The target was a fimbrial protein from Enterobacterales: QPAIGIQTSLPGYLKALGLGLVNTAGGVSYLLSDSYGTDSRIATGVGISLSDSNGSTMNFVGWGGCAQTQDCLTTADAGWYPILTGASGNGSHSAGYNNYVHHFTATLKKLPNGHPTAGKIDATAYVLVKIQ

The starting binder was an antibody Fv, numbered sequentially along each chain: VH: QVQLQQPGAELVKPGASVKLSCKASGYNFTESKMNWVKQRPGQGLEWIGNILPYVDKINYNEKFKRKATLTVDTSSSTAYMQLSSLTSDDSAVYYCVRESLIGIPTYYWGQGTLVTVSA VL: DIVMTQAAPSVSVTPGESVSISCRSSKSRDSKALSRHLYWFLQRPGQSPQLLIYRASNRASGVPDRFSGSGSGTAFTLRISRVEAEDVGVYYCLQSLETPYTFGAGTKLELK

Predicted starting complex, target first:
């Protein structure tokens, strides 16, 4: 079944590991700025939380083996979500095809046990689609 | 091509400290964890702790928290473990072990340093 | 702490035959996660340990296909078919799901 995942940057993943934000399936609870903790202009103690149209919190896909191998569970815990279900019905139609539209909300939140600082947020994520 | 260079042996006196080195090459030093493992002669393996150099995050086995201090020097790609207040129970082989964090997991072991605590 | 139990301290096998080595975890909650963090190592006499199996069932690079790992939940098995003299040593399981990381006590493989 096809799935969509939103993968953190590698720097964001490594920093999330150090902060305890990567779960045992390799999913990441917050997207961090790429220069988190190394550039004084970047806010720390905060990260981007992702949620679906129902307000349910989502995980980002990490960089561990489960993001890259077929022997791991490709589930919500790892940051993978089905494409063909839970979409809003109709967007633009192409001839012979239906569109499936998913809405995600990115929210800046205080990290667990974080102490927010003033600064910019500059984070990178990749949209991945998995067919199988 | 991963290499972890550890000195072969250290002879130390009870009550002293020793700082063991592990010089790494063949991978991106800051993007892997470095673990330390103790093995007494003829016995099993005990995990001491690890360090993630990218963010300088250290985890200790509580059993070793007052015995071992883990540090890194990223400019020389070298991990260190200092053992303090040495006793005969500290006589063992100490391994550094690179733990990959990206892609397929790997654990690559150094050859170990034999620490002998003797009067 | 998670305790990893290898019930057999040693096994003896005739060359060319098969043997299984078991490893059991004290942790029953979230058992799916444990298999993703379960590893097998071989320590040959006089050598440092070498990785054989990662994530319970996957052979590390260069490991012959006569080594296989299986199991889920709290119980795991390393199977060695057609045992050869080079397979002699001590086999350890490791969990790295939670700190402290913990090893089983080891199972020594000997030839008859």
């Amino acid at each position: 079944q096809p799935a969509i995942g939103i993968q953190t940057s590698l720097p964001g993943y490594l920093k999330a590991l150090g902060l305890g934000l990567v779960n045992t399936a390799g999913g990441v609870s917050y997207l961090l700025s790429d220069s988190y903790g190394t550039d004084s202009r970047i806010a720390t103690g905060v990260g981007i939380s992702l949620s679906d149209s129902n307000g349910s919190t989502m995980n980002f896909v990490g960089w561990g083996g489960c993001a890259q191998t077929q022997d791991c569970l490709t589930t919500a815990d790892a940051g993978w979500y089905p494409i063909l279900t839970g979409a809003s019905g109709n967007g633009s139609h192409s001839a012979g095809y239906n569109n499936y539209v998913h809405h995600f909300t990115a929210t800046l939140k205080k990290l667990p046990n974080g102490h927010p600082t003033a600064g910019k947020i500059d984070a990178t994520a990749y949209v991945l689609v998995k067919i199988q | 091509q991963v290499q972890l260079q550890q000195p072969g042996a250290e002879l130390v006196k009870p009550g002293a400290s020793v700082k063991l080195s592990c010089k790494a090459s063949g991978y991106n030093f800051t993007e892997s964890k470095m673990n330390w493992v103790k093995q007494r002669p003829g016995q099993g393996l005990e995990w001491i702790g690890n360090i993630l150099p990218y963010v300088d995050k250290i985890n200790y086995n509580e059993k070793f928290k007052r015995k071992a201090t883990l540090t890194v020097d990223t400019s020389s790609s070298t991990a260190y473990m200092q053992l303090s207040s040495l006793t005969s129970d500290d006589s063992a082989v100490y391994y550094c072990v690179r733990e990959s964090l990206i892609g397929i997991p790997t654990y690559y072991w150094g050859q170990g340093t034999l620490v002998t605590v003797s009067a | 702490d998670i305790v990893m139990t290898q019930a057999a301290p040693s096994v003896s096998v005739t060359p060319g035959e098969s043997v299984s080595i078991s490893c059991r975890s004290s942790k029953s909650r979230d058992s799916k996660a444990l298999s993703r963090h379960l590893y097998w190592f071989l320590q040959r006499p006089g050598q440092s340990p070498q990785l054989l199996i990662y994530r319970a069932s996957n052979r590390a690079s260069g490991v012959p296909d006569r080594f296989s790992g299986s199991g889920s939940g709290t119980a795991f098995t390393l199977r060695i078919s057609r045992v050869e003299a080079e397979d002699v040593g001590v086999y350890y399981c490791l969990q790295s799901l939670e700190t402290p990381y913990t090893f089983g006590a080891g199972t020594k493989l000997e030839l008859k």

All structures and effects on binding were computed, and none was tested by experiment.

## Round 1: VL R36G + L97S

Arg36 in VL CDR-L1 rested against target Ala25, and Leu97 in CDR-L3 against target Thr24. Shrinking both was predicted to diminish binding, so the starting design remained the incumbent, the best so far. Gly36 kept no steady contact, and Ser97 only grazed Thr24. Lost packing on this target loop was a plausible cause, though the pairing hid each edit's share.

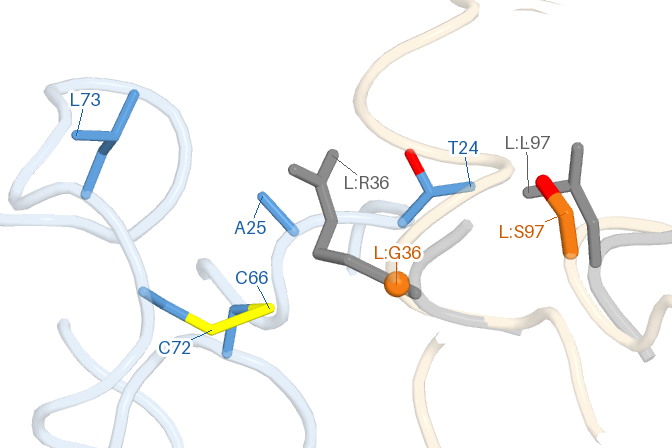
VL R36G + L97S near target Thr24 and Ala25, with old side chains gray, new ones orange and target residues blue. Only one of the repeated predictions is pictured each time, with dashes for its possible hydrogen bonds; the discussion ignores those that don't recur across predictions.

## Round 2: VH I102L

Ile102 in VH CDR-H3, which packed against Leu10 in a target helix, became its isomer leucine. This was predicted to diminish binding sharply, and the edit was dropped. The complex could not be modelled reliably, leaving the new contacts unknown. Isoleucine branches at the beta carbon, nearer the backbone than leucine, and that shape may have steadied the loop.

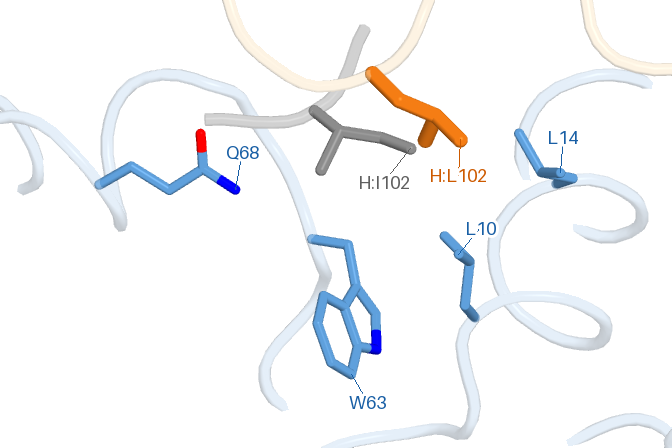
VH I102L with target Leu10, Leu14, Trp63 and Gln68.

## Round 3: VH K57G

Glycine replaced Lys57 in VH CDR-H2, a residue that only brushed target Gly18. Predicted binding diminished greatly, and the incumbent stood. No dependable arrangement of the complex emerged. So faint a contact hardly explained the loss, but removing the charge or loosening the backbone might have.

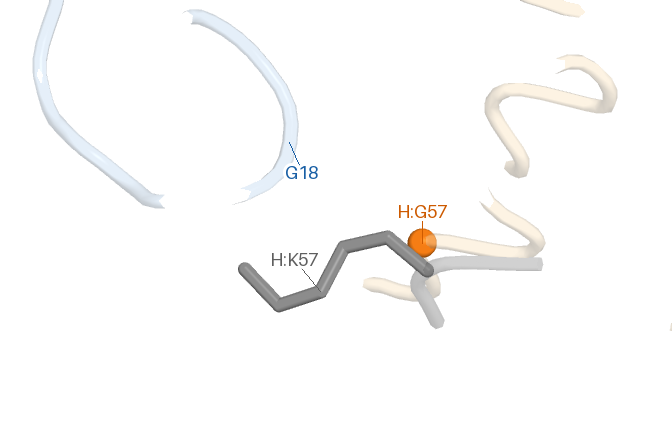
VH K57G beside target Gly18.

## Round 4: VH I104L + VL A33Y

VH Ile104 in CDR-H3 lightly touched target Gln68 and Thr69, while VL Ala33 in CDR-L1 skimmed target Thr24. Together the edits were predicted to diminish binding severely, and neither was kept.

Leu104 had no lasting contact, whereas Tyr33 packed against target Ala25 and Leu73 and hydrogen-bonded to Asp77. VH Val55 and Ile102 also gained packing. However, hydrogen bonds from VH Gly103 to target Trp63 and from VL His37 to target Thr24 disappeared, as did the packing of VL Arg36 on target Ala25. The new contacts may have come at the price of more valuable ones.

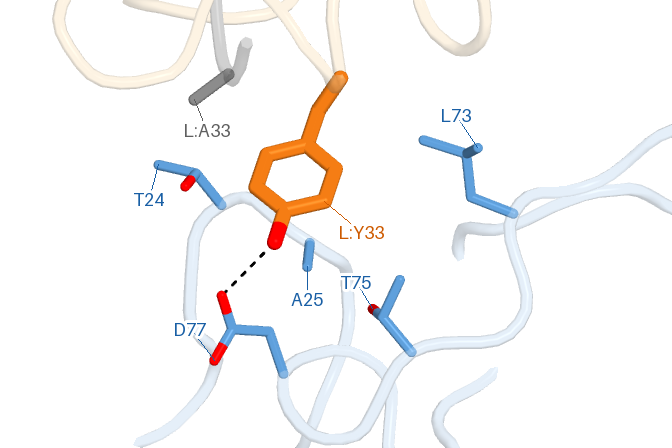
VL A33Y with target Thr24, Ala25, Leu73 and Asp77.

## Round 5: VH K57Y

VH Lys57, at the edge of contact with target Gly18, now became tyrosine. The edit was predicted to diminish binding greatly and was discarded, even though the ring packed against Gly18. With both a tiny and a bulky neutral replacement faring badly, lysine's charge or flexible reach probably mattered in a way the contacts did not reveal.

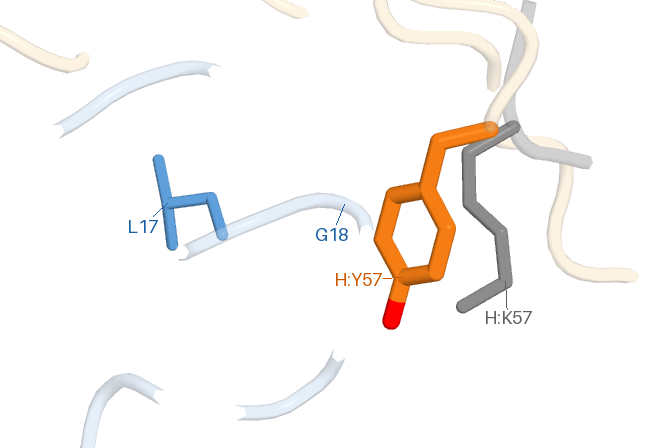
VH K57Y beside target Leu17 and Gly18.

## Round 6: VH I102V

This edit trimmed one carbon from VH Ile102, the partner of target Leu10. Predicted binding was essentially unchanged, so the incumbent stayed. Val102 packed against target Trp63 instead. Valine shares the beta branch that leucine lacks, suggesting that shape near the backbone counted for more than size.

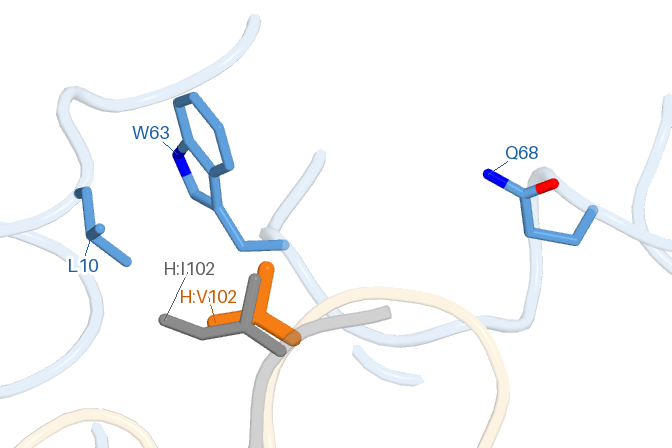
VH I102V with target Leu10, Trp63 and Gln68.

## Round 7: VH G103H

Gly103 in VH CDR-H3 formed backbone-to-backbone hydrogen bonds with Trp63 and Gly65 in a target loop. Histidine there was predicted to diminish binding and was not adopted. Only the bond to Trp63 survived. A bulky ring probably hindered the close approach of the two backbones.

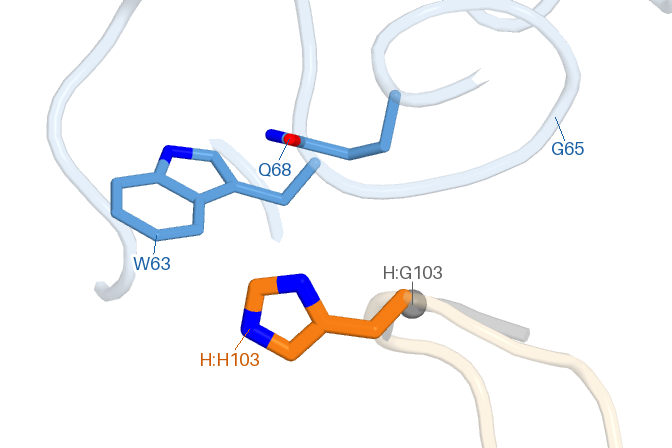
VH G103H with target Trp63, Gly65 and Gln68.

## Round 8: VH G103N + I104W

Two VH neighbours changed together: Gly103, bonded to target Trp63 and Gly65, and Ile104, which grazed target Gln68 and Thr69. The pair left predicted binding about level, and the incumbent was retained.

Asn103 preserved both backbone bonds. Trp104 packed against target Gly65, Cys66 and Thr69, hydrogen-bonding to Thr69 and the Gly65 backbone. Elsewhere, VH Tyr54 reached target Pro11, and VL Arg36 left target Ala25. A cost from one edit may have cancelled a gain from the other.

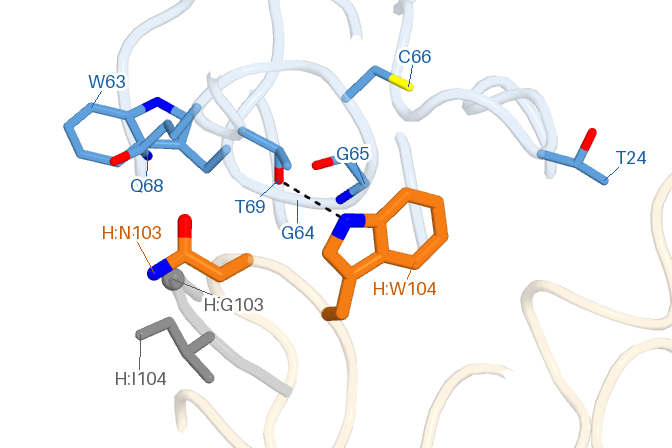
VH G103N + I104W with target Trp63, Gly65, Cys66 and Thr69.

## Round 9: VL N58D + L97W

Asn58 in VL CDR-L2 just reached target Asp71, and VL Leu97 lay against target Thr24. With these edits, predicted binding diminished, and both were set aside. Asp58 placed a negative charge close to Asp71, while Trp97 found no partner beyond Thr24. Repulsion was a likely contributor, although neither edit was tried alone.

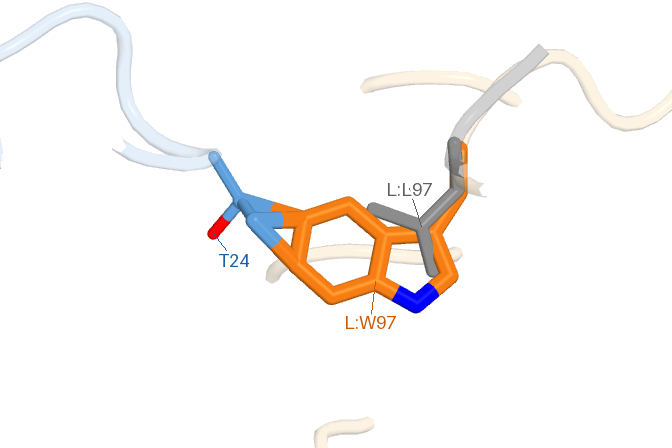
VL L97W beside target Thr24.

## Round 10: VH I104W + Y107F

In VH CDR-H3, Ile104 made only glancing contact with target Gln68 and Thr69, and Tyr107 had no steady target partner. The two edits were predicted to boost binding, and this design became the incumbent.

Trp104 spread over target Gly65, Cys66 and Cys72 and hydrogen-bonded to Thr69, while Phe107 stayed unengaged. VH Glu31 and Tyr54 gained packing on target Leu10 and Pro11, respectively. VL Asp30 replaced VL His37 as a hydrogen-bond partner of target Thr24, and VL Arg36 lost target Ala25. The broad indole ring may have covered this surface better, but an indirect effect of Phe107 could not be excluded.

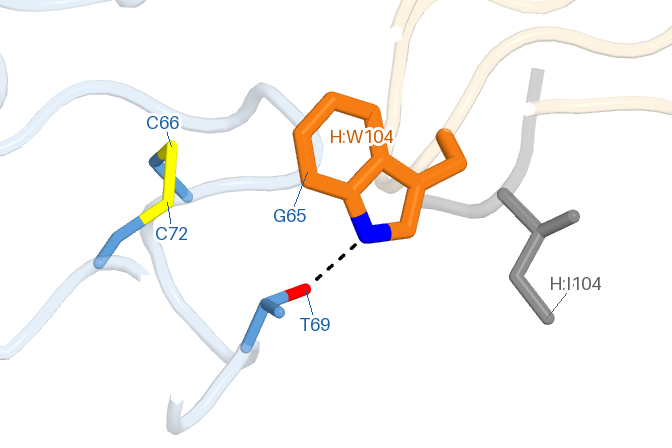
VH I104W with target Gly65, Cys66, Thr69 and Cys72.

## Round 11: VH L101V

Leu101 in VH CDR-H3 leaned on Leu17 in a target helix. Shortening it to valine boosted predicted binding, and the edit was carried forward. Val101 still met Leu17. VL His37 regained its bond to the target Thr24 backbone as VL Asp30 let go of that residue, and VH Glu31 shifted from target Leu10 to Leu14. The compact side chain perhaps let the surrounding loops settle more favorably.

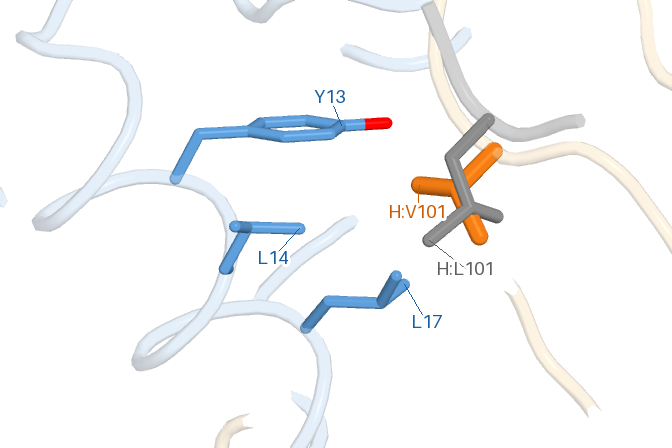
VH L101V with target Tyr13, Leu14 and Leu17.

## Round 12: VH W104P

Proline replaced VH Trp104, which covered target Gly65, Cys66, Thr69 and Cys72 and hydrogen-bonded to Thr69. Binding was predicted to hold roughly steady, and the incumbent kept its tryptophan. Pro104 made no persistent contact, but VL Arg36 returned to target Ala25. That recovery, or a stiffer loop, may have offset the missing ring.

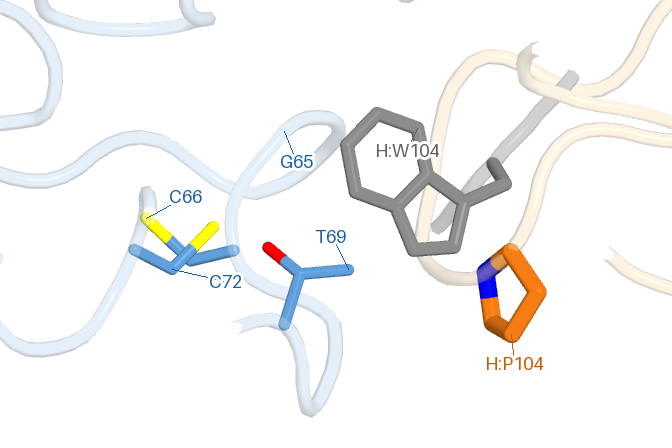
VH W104P with target Gly65, Cys66, Thr69 and Cys72.

## Round 13: VH W104R

The same VH tryptophan, with its broad packing and bond to target Thr69, became arginine. Little change in binding was predicted, leaving the incumbent in place. Arg104 merely brushed Thr69, and VL Arg36 again recovered target Ala25. The tryptophan's contacts therefore seemed dispensable in this background.

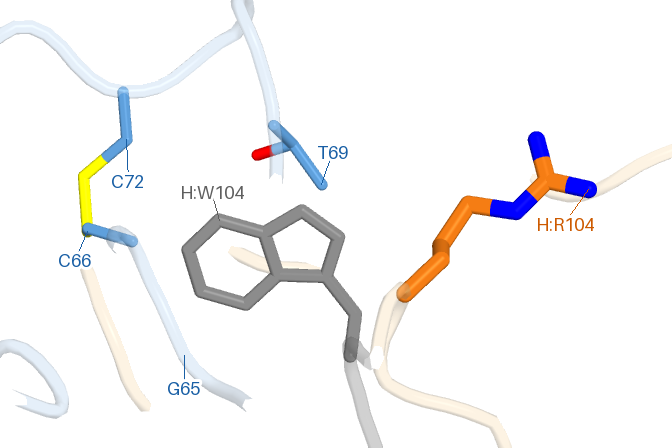
VH W104R with target Gly65, Cys66, Thr69 and Cys72.

## Round 14: VH L52F

Leu52 in VH CDR-H2 sat against target Leu17. Phenylalanine was predicted neither to boost nor to diminish binding appreciably, and was not retained. Its ring reached target Leu14, Leu17 and Gly18, and VH Val55 also met Gly18. However, VH Tyr54 lost target Pro11 and VH Lys57 lost Gly18, apparently an even trade.

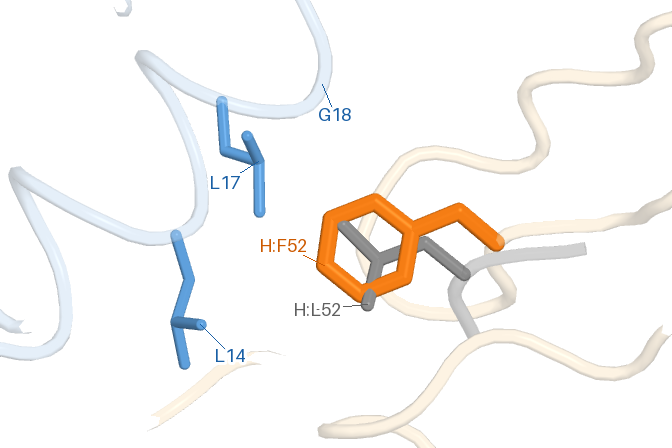
VH L52F with target Leu14, Leu17 and Gly18.

## Round 15: VH G103L

VH Gly103, the backbone partner of target Trp63 and Gly65, became leucine. The edit was predicted to diminish binding, so glycine stayed. Leu103 kept both bonds and added packing on target Gln68, so the contacts did not explain the loss. As with histidine, a large side chain may have strained a loop conformation that suited glycine.

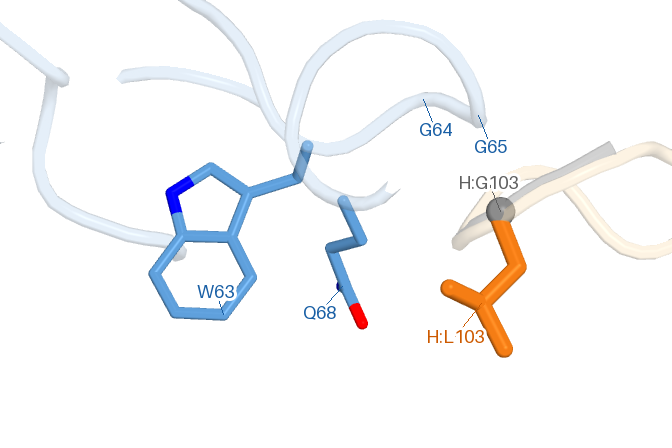
VH G103L with target Trp63, Gly64, Gly65 and Gln68.

## Round 16: VL L97S

VL Leu97, packed against target Thr24, became serine, this time with VL Arg36 intact. The edit was predicted to boost binding and entered the incumbent. Ser97 scarcely reached Thr24, but contacts shifted in VH: Val101 gained target Tyr13, Ile102 gained target Gln68, and Trp104 exchanged packing on target Cys72 for a hydrogen bond to the Gly65 backbone.

A small polar side chain may have allowed CDR-H3 to seat better. The result also pointed to R36G as the liability in round 1, although the backgrounds differed.

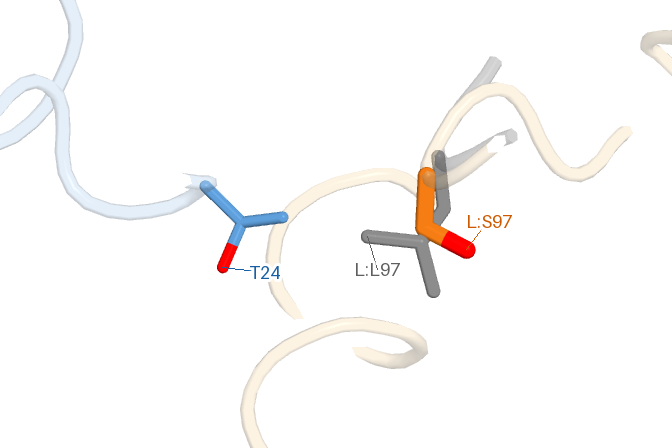
VL L97S beside target Thr24.

## What the predictions favored

The best design came from round 16 and carried VH L101V + I104W + Y107F and VL L97S, together predicted to boost binding greatly over the start: VH: QVQLQQPGAELVKPGASVKLSCKASGYNFTESKMNWVKQRPGQGLEWIGNILPYVDKINYNEKFKRKATLTVDTSSSTAYMQLSSLTSDDSAVYYCVRESVIGWPTFYWGQGTLVTVSA VL: DIVMTQAAPSVSVTPGESVSISCRSSKSRDSKALSRHLYWFLQRPGQSPQLLIYRASNRASGVPDRFSGSGSGTAFTLRISRVEAEDVGVYYCLQSSETPYTFGAGTKLELK

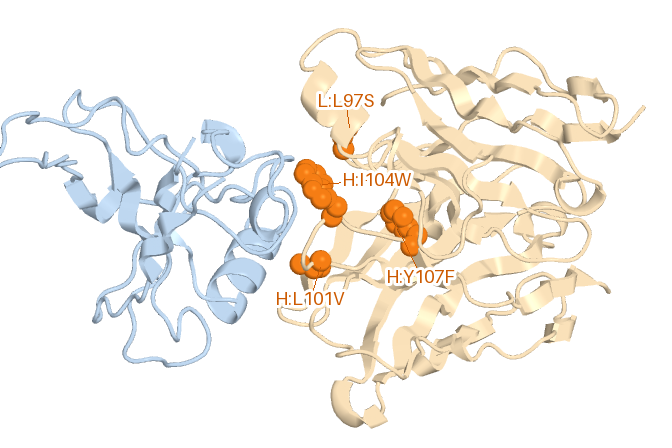
The final complex, with the target pale blue, the binder pale orange and side chains that differ from the start as orange spheres.

The predictions favored nonpolar packing along the target's helical face from Leu10 to Gly18, supplied largely by VH Leu52, Tyr54, Val55 and beta-branched residues at VH 101 and 102. Glycine at VH 103 suited backbone pairing with target Trp63 and Gly65. VH 104 was more permissive: tryptophan made the richest contacts, but proline and arginine did about as well.

In VL, the favored design used Arg36 and His37 to hold target Thr24, with salt bridges from Arg36 to target Asp77 and from Arg55 to target Asp71. Small, polar serine was preferred to leucine at VL 97.

The predictions argued against replacing VH Lys57, placing leucine at VH 102 or adding bulk at VH 103. On the weaker evidence of paired edits, they also disfavored removing VL Arg36, putting a large ring at VL 33 or setting a negative charge beside target Asp71.